The starting design was a nanobody modelled against plant Flowering-promoting factor 1, sitting side-on so that its framework touched the target alongside CDR2 and CDR3. All structures and binding changes here were computed, not measured in the lab.

Target: MAGVWVFKNGVYRLVENPQADAQARKVLVHLPSGEVISSYSSLEQILRGLGWERYHGGGDAGLIRFHKHNSNDLICIPRDFSKFNSVHMFDIVVKNPNIFHVRDRS

Starting nanobody: QVQLVESGGGLVQPGGSLRLSCAASGFTFSEAKLIWVRQAPGKGPEWIAYINEKSRTARDDSTKGRFTISRDNAKNTLYLQMTSLKPEDTALYYCARYDPRLGRVDYRGPGTQVTVSS

Modelled complex:
Amino acid sequence: MAGVWVFKNGVYRLVENPQADAQARKVLVHLPSGEVISSYSSLEQILRGLGWERYHGGGDAGLIRFHKHNSNDLICIPRDFSKFNSVHMFDIVVKNPNIFHVRDRS
Amino acid sequence: QVQLVESGGGLVQPGGSLRLSCAASGFTFSEAKLIWVRQAPGKGPEWIAYINEKSRTARDDSTKGRFTISRDNAKNTLYLQMTSLKPEDTALYYCARYDPRLGRVDYRGPGTQVTVSS
């Protein structure tokens, strides 16, 4: 199902669940193991091994947050795994060099 | 107010190259996380390249290294260098700002059309 772009205040914004279509086509891969990330339990286990911990502050109930000790960086991902998409995956890639990559679902 | 305005699109033959630009205003560009997204008619958006405020990048493996994202903070401009273009790359290309606190894209530009055809 494709999203609908709405023009407002000089920019286009995505509405009506556009992230679901993008998410259906892309996966995050853990390079050392070759594992395709299919659940947050797998992702959280890997992130904990890399030094990330759940961060319970911040206020937004629709998000899961991770922080790294002595870092201002956060990984913020939607609580609902079905909304986990390429932008979250890319952010994870850049925050963990050489550990993850993003590809099309096979 | 936030503005993102893309340019550099056009008609190009297969195997050709283009450099897209995205001029930004209305926010602190040097602190922003930015992406290039493409969308072909009747298809969902495809996030193709991402760059954070420290100029670290990520891309989708499906482009096979043909696309390179970069930024020039002095000019408040985001770039996408595309090479070895294929008909399958035909799409509307736009830049977007990612808000890591909300975990989503919050703004995009109107886009620039790239058409790869002989």

Numbering runs sequentially along each chain, without an antibody scheme. Binder W47, Y50, N52, R56, A58 and Y98 gathered around the target's helical stretch from S86 to V94. Binder Y94, Y107 and R108 lay against target strand residues W5, V11 and Y12, while binder E46 and D60 formed salt bridges with target K26. Each step was compared with the baseline, the best design up to that point.

## Step 1: G103R

Binder G103, in CDR3, hydrogen-bonded through its backbone to target H88. Arginine here gave a poorer predicted binder and was dropped. The variant had no reliable pose, but the long side chain probably lacked room.

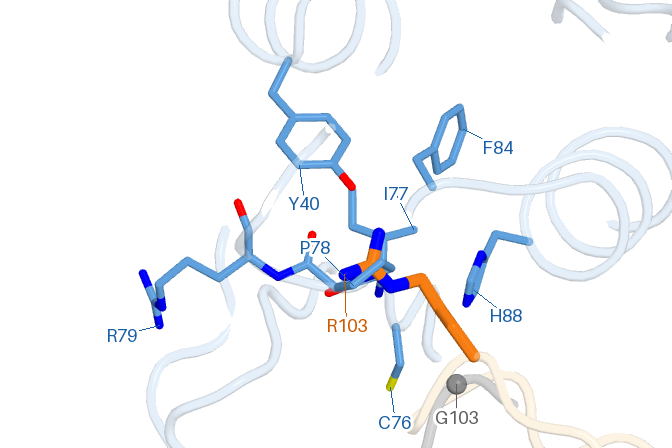
G103R overlaid on the earlier pose near target C76, P78 and H88, with the old residue gray, the new one orange and target residues blue. The close-ups each come from a single predicted structure, whose polar contacts are dashed; the description keeps to bonds found in a majority of the models.

## Step 2: A58L

In CDR2, binder A58 rested against target F90 and V93. Leucine was predicted to impair binding, so alanine stayed. The new contacts were uncertain; this hydrophobic spot may have been a close fit for a single methyl group.

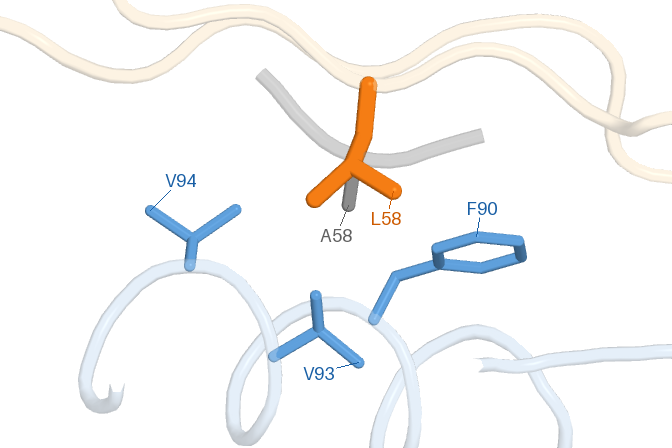
A58L beside target F90, V93 and V94.

## Step 3: A58G+D106G

These substitutions removed the A58 methyl from target F90 and V93, along with a CDR3 aspartate that grazed target R13. The result was a poorer predicted binder and was set aside. No dependable pose emerged, and lost packing or added flexibility at either site could have been responsible.

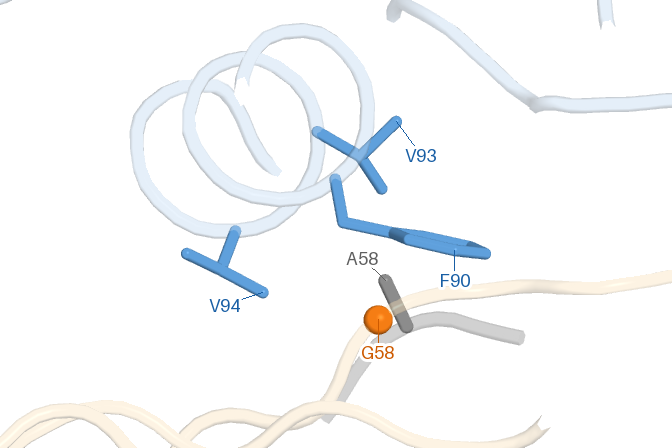
A58G with target F90, V93 and V94.

## Step 4: K33F+G103R

Binder K33, in CDR1, just reached target D91, while G103 bonded to target H88. Predicted binding was impaired and the baseline held. The variant could not be placed reliably. G103R had been unfavorable alone, so the effect of K33F remained unknown.

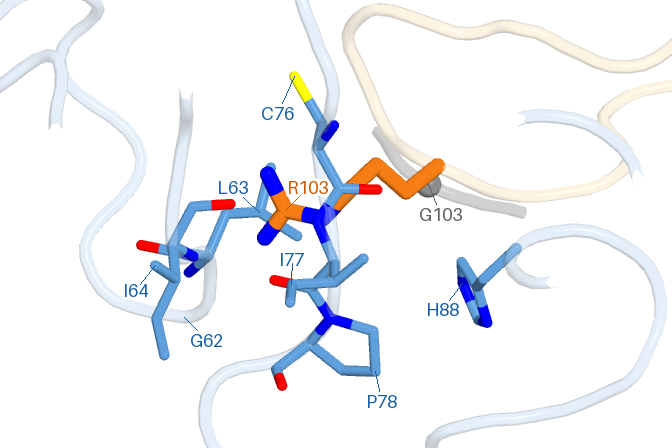
G103R from this pair, overlaid on the earlier pose near target L63, C76 and H88.

## Step 5: R59P

Binder R59, in CDR2, only brushed target F90 and V102. Proline made a poorer predicted binder, with an uncertain pose, and was not kept. With so little contact to lose, backbone distortion next to A58 was a plausible cause.

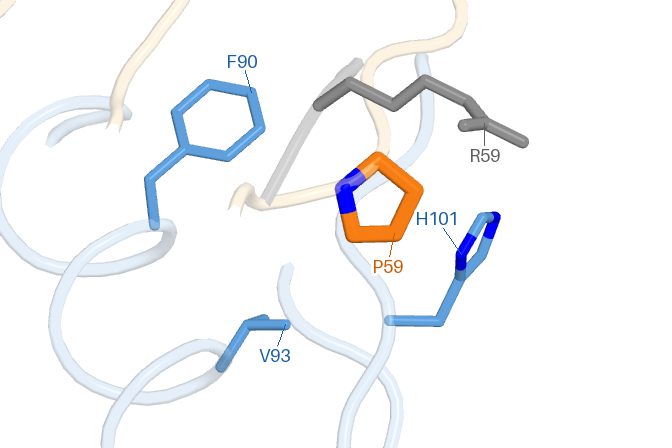
R59P near target F90, V93 and H101.

## Step 6: A58P

Proline replaced the alanine facing target F90 and V93. This was predicted to impair binding and was discarded. Its contacts were unresolved, but proline restricts the backbone and removes an amide hydrogen, either of which could have spoiled the local fit.

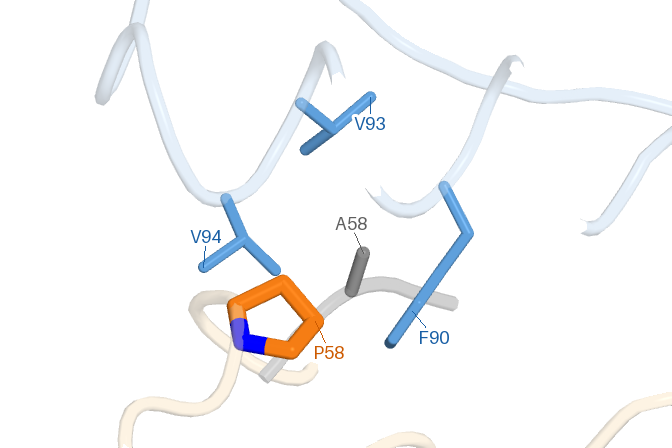
A58P next to target F90, V93 and V94.

## Step 7: A58M

The same alanine on target F90 and V93 became a flexible, hydrophobic methionine. The variant was a poorer predicted binder, leaving the baseline unchanged. It had no trustworthy pose; flexibility apparently did not compensate for the extra length.

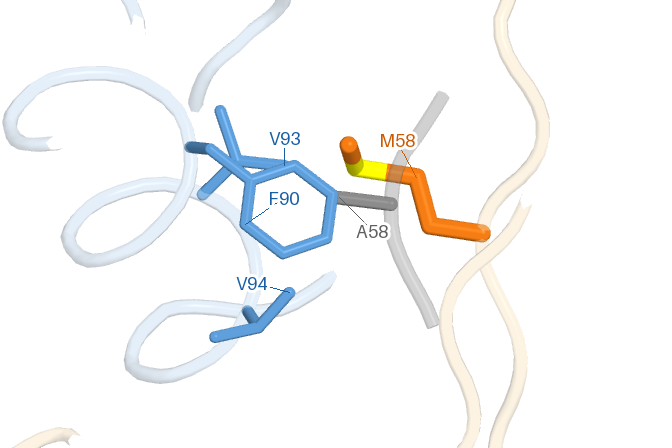
A58M alongside target F90, V93 and V94.

## Step 8: R56Y+Y107D

Binder R56 in CDR2 leaned on target V94, and Y107 in CDR3 on target V11. Together the substitutions were predicted to impair binding, and neither was retained. Without a reliable pose, the cause was unclear: a rigid ring might have fitted badly beside V94, or a carboxylate beside nonpolar V11.

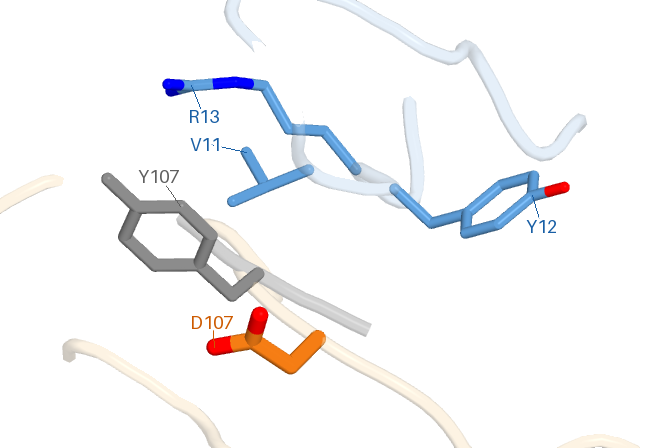
Y107D by target V11, Y12 and R13.

## Step 9: R56V

Here only the arginine lying against target V94 changed. Predicted binding stayed about the same, so R56 remained. Valine also contacted V94, suggesting that nonpolar contact mattered more here than positive charge.

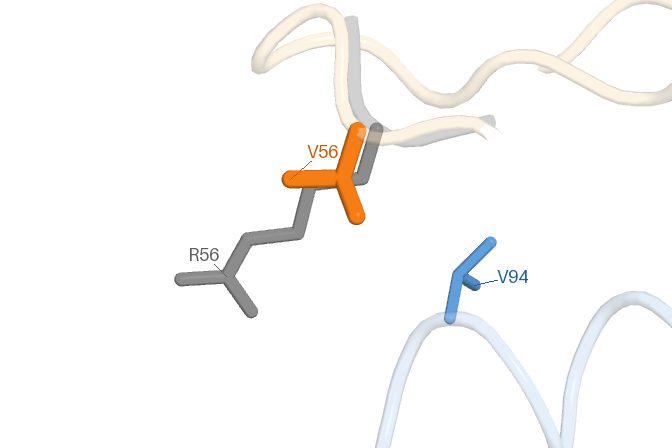
R56V beside target V94.

## Step 10: G103S

Serine replaced the glycine whose backbone bonded to target H88. It made little difference to predicted binding and was not adopted. S103 instead hydrogen-bonded to the backbone of target C76, so a small side chain seemed to fit, trading one polar contact for another.

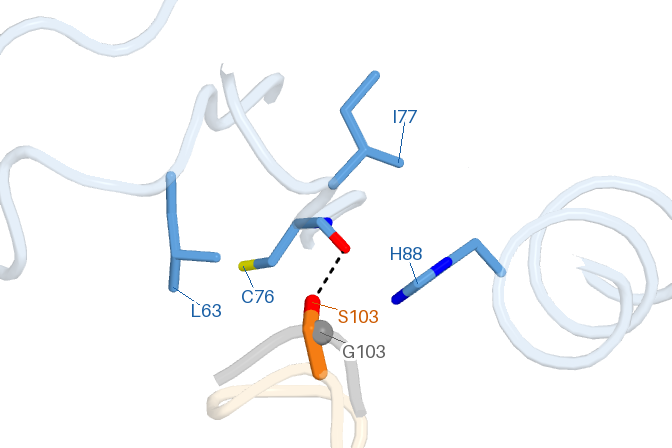
G103S among target L63, C76, I77 and H88.

## Step 11: L102R

Binder L102, in CDR3, made only glancing contact with target L63. The arginine variant was a better predicted binder and became the baseline. R102 touched L63 just as lightly, so the contacts did not explain the gain. A charged side chain may simply have suited this peripheral position better.

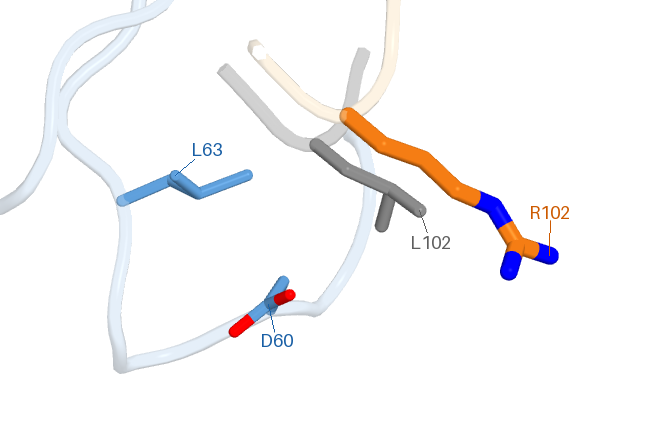
L102R near target D60 and L63.

## Step 12: K33R+A58L

Binder K33 skimmed target D91, and A58 sat against target F90 and V93. The pair gave a far poorer predicted binder and was rejected. No pose was dependable. Crowding by leucine would agree with step 2, though K33R could also have contributed.

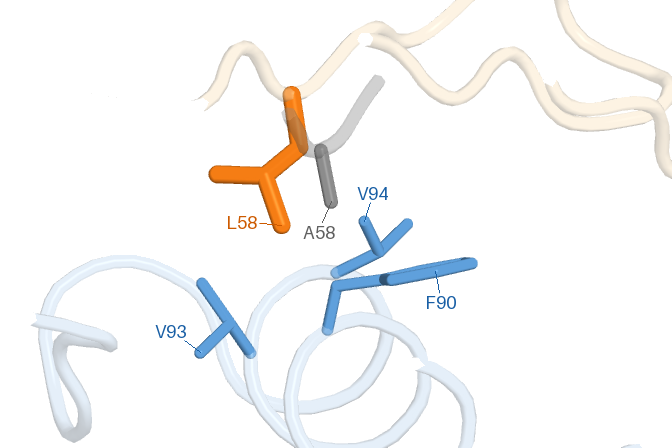
A58L from this pair, with target F90, V93 and V94.

## Step 13: G103A

This substitution added a methyl to the glycine bonded to target H88. It was predicted to improve binding greatly and joined L102R in the baseline.

A103 kept the backbone hydrogen bond and also nestled against target C76. Elsewhere, binder R104 gained contact with target R13, while binder Y107 lost contact with target V11. The methyl probably filled a small space and may have steadied the loop. Unlike serine, alanine reached C76 without giving up H88.

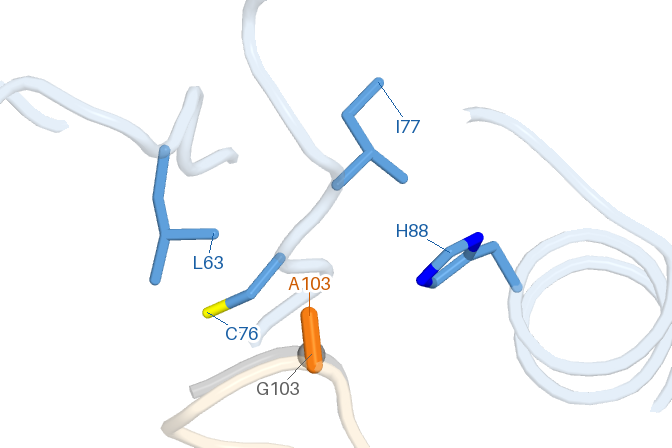
G103A among target L63, C76, I77 and H88.

## Step 14: N52L

Binder N52, in CDR2, lay against target V94. Leucine produced a much poorer predicted binder, so asparagine stayed. L52 still touched V94, but binder R56 lost both its packing there and a hydrogen bond to the V94 backbone. The bulkier leucine may have displaced its neighbor, even though it suited valine chemically.

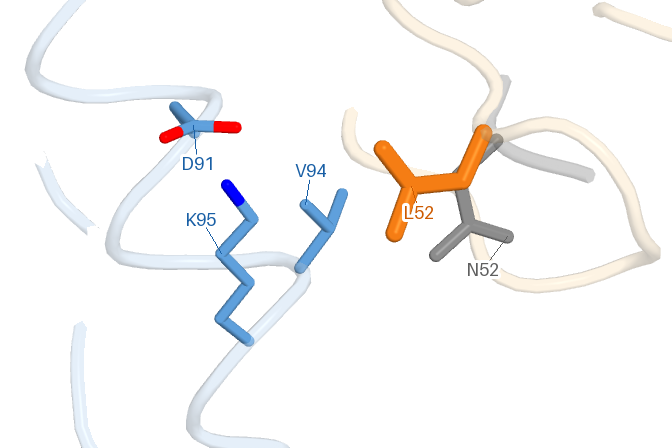
N52L near target D91, V94 and K95.

## Step 15: A58R

Arginine took the place of the alanine contacting target F90 and V93. Predicted binding was severely impaired, and the baseline stood. The pose was uncertain, but a long, charged side chain probably mismatched this snug nonpolar site in both size and chemistry.

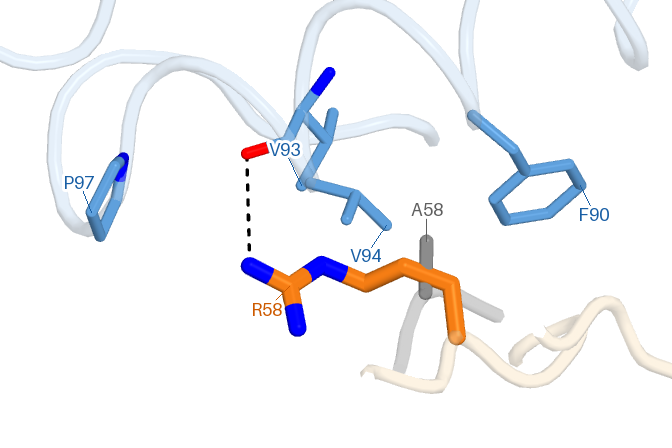
A58R with target F90, V93, V94 and P97.

## Step 16: R59E+P100G

Binder R59 lightly touched target F90 and V102, while P100 in CDR3 grazed target C76, D91 and K95. The combination was predicted to improve binding, and both substitutions entered the baseline.

E59 kept only a faint contact with F90, and G100 with C76. Binder K54 gained a salt bridge to target D73, although binder E53 also came near that like charge. Binder R56 lost its hydrogen bond to target V94, and binder D60 and D61 lost packing against target K26 and H101, respectively. A more flexible CDR3 or the altered charge may have let the interface resettle, but neither substitution was tested alone.

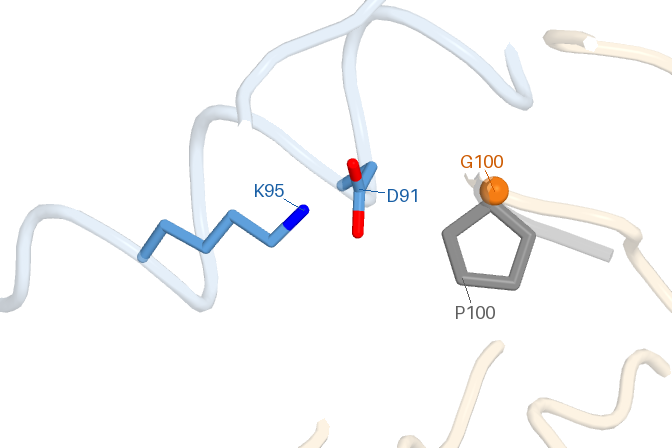
P100G near target D91 and K95.

## Step 17: Y50H+D106W

Binder Y50, in CDR2, covered target V87, F90, D91 and V94 and hydrogen-bonded to D91; binder D106 hardly reached target Y12 and R13. This variant was a poorer predicted binder and was not carried forward.

H50 lacked the V87 contact and the hydrogen bond, and W106 only brushed Y12. The pose shifted: binder V105 moved from target W5 to V87, binder I35 left V87, binder R56 reached target P97, and the salt bridge from binder K54 to target D73 broke. Losing tyrosine's reach and hydroxyl was a plausible cause, though the bulky tryptophan could also have driven the shift.

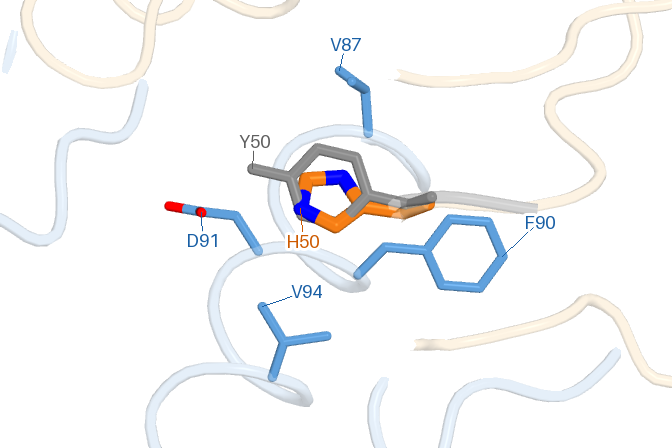
Y50H against target V87, F90, D91 and V94.

## The resulting design

The best design carried R59E+P100G+L102R+G103A. It was a far better predicted binder than the start, with a confidently modelled interface.

Final nanobody: QVQLVESGGGLVQPGGSLRLSCAASGFTFSEAKLIWVRQAPGKGPEWIAYINEKSRTAEDDSTKGRFTISRDNAKNTLYLQMTSLKPEDTALYYCARYDGRRARVDYRGPGTQVTVSS

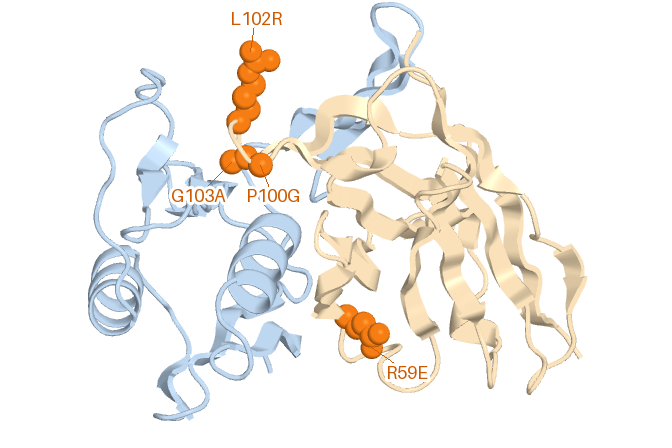
The final complex, with the target pale blue, the binder pale orange and side chains that differ from the start as orange spheres.

Overall, the predictions favored aromatic and nonpolar cover over the target's helical patch. Binder I35, W47, Y50 and Y98 surrounded target V87, with Y50 also bonding to target D91. Binder Y94, V105, Y107 and R108 covered the target strands around W5 and V11 to R13, while binder K54 and D60 complemented the charges of target D73 and K26. Most of these positions were never varied, so their roles rested on modelled contacts.

The clearest preference was for small side chains at two close-fitting sites: alanine at binder 58 against target F90 and V93, and alanine at binder 103 against target C76 and H88. Beside target V94, the predictions favored asparagine over leucine at binder 52 and accepted arginine or valine at 56. They also favored binder R102, and E59 with G100 as a pair. They disfavored bulky residues at 58, arginine at 103 and proline at 58 or 59, as well as the paired substitutions that removed Y50 or Y107.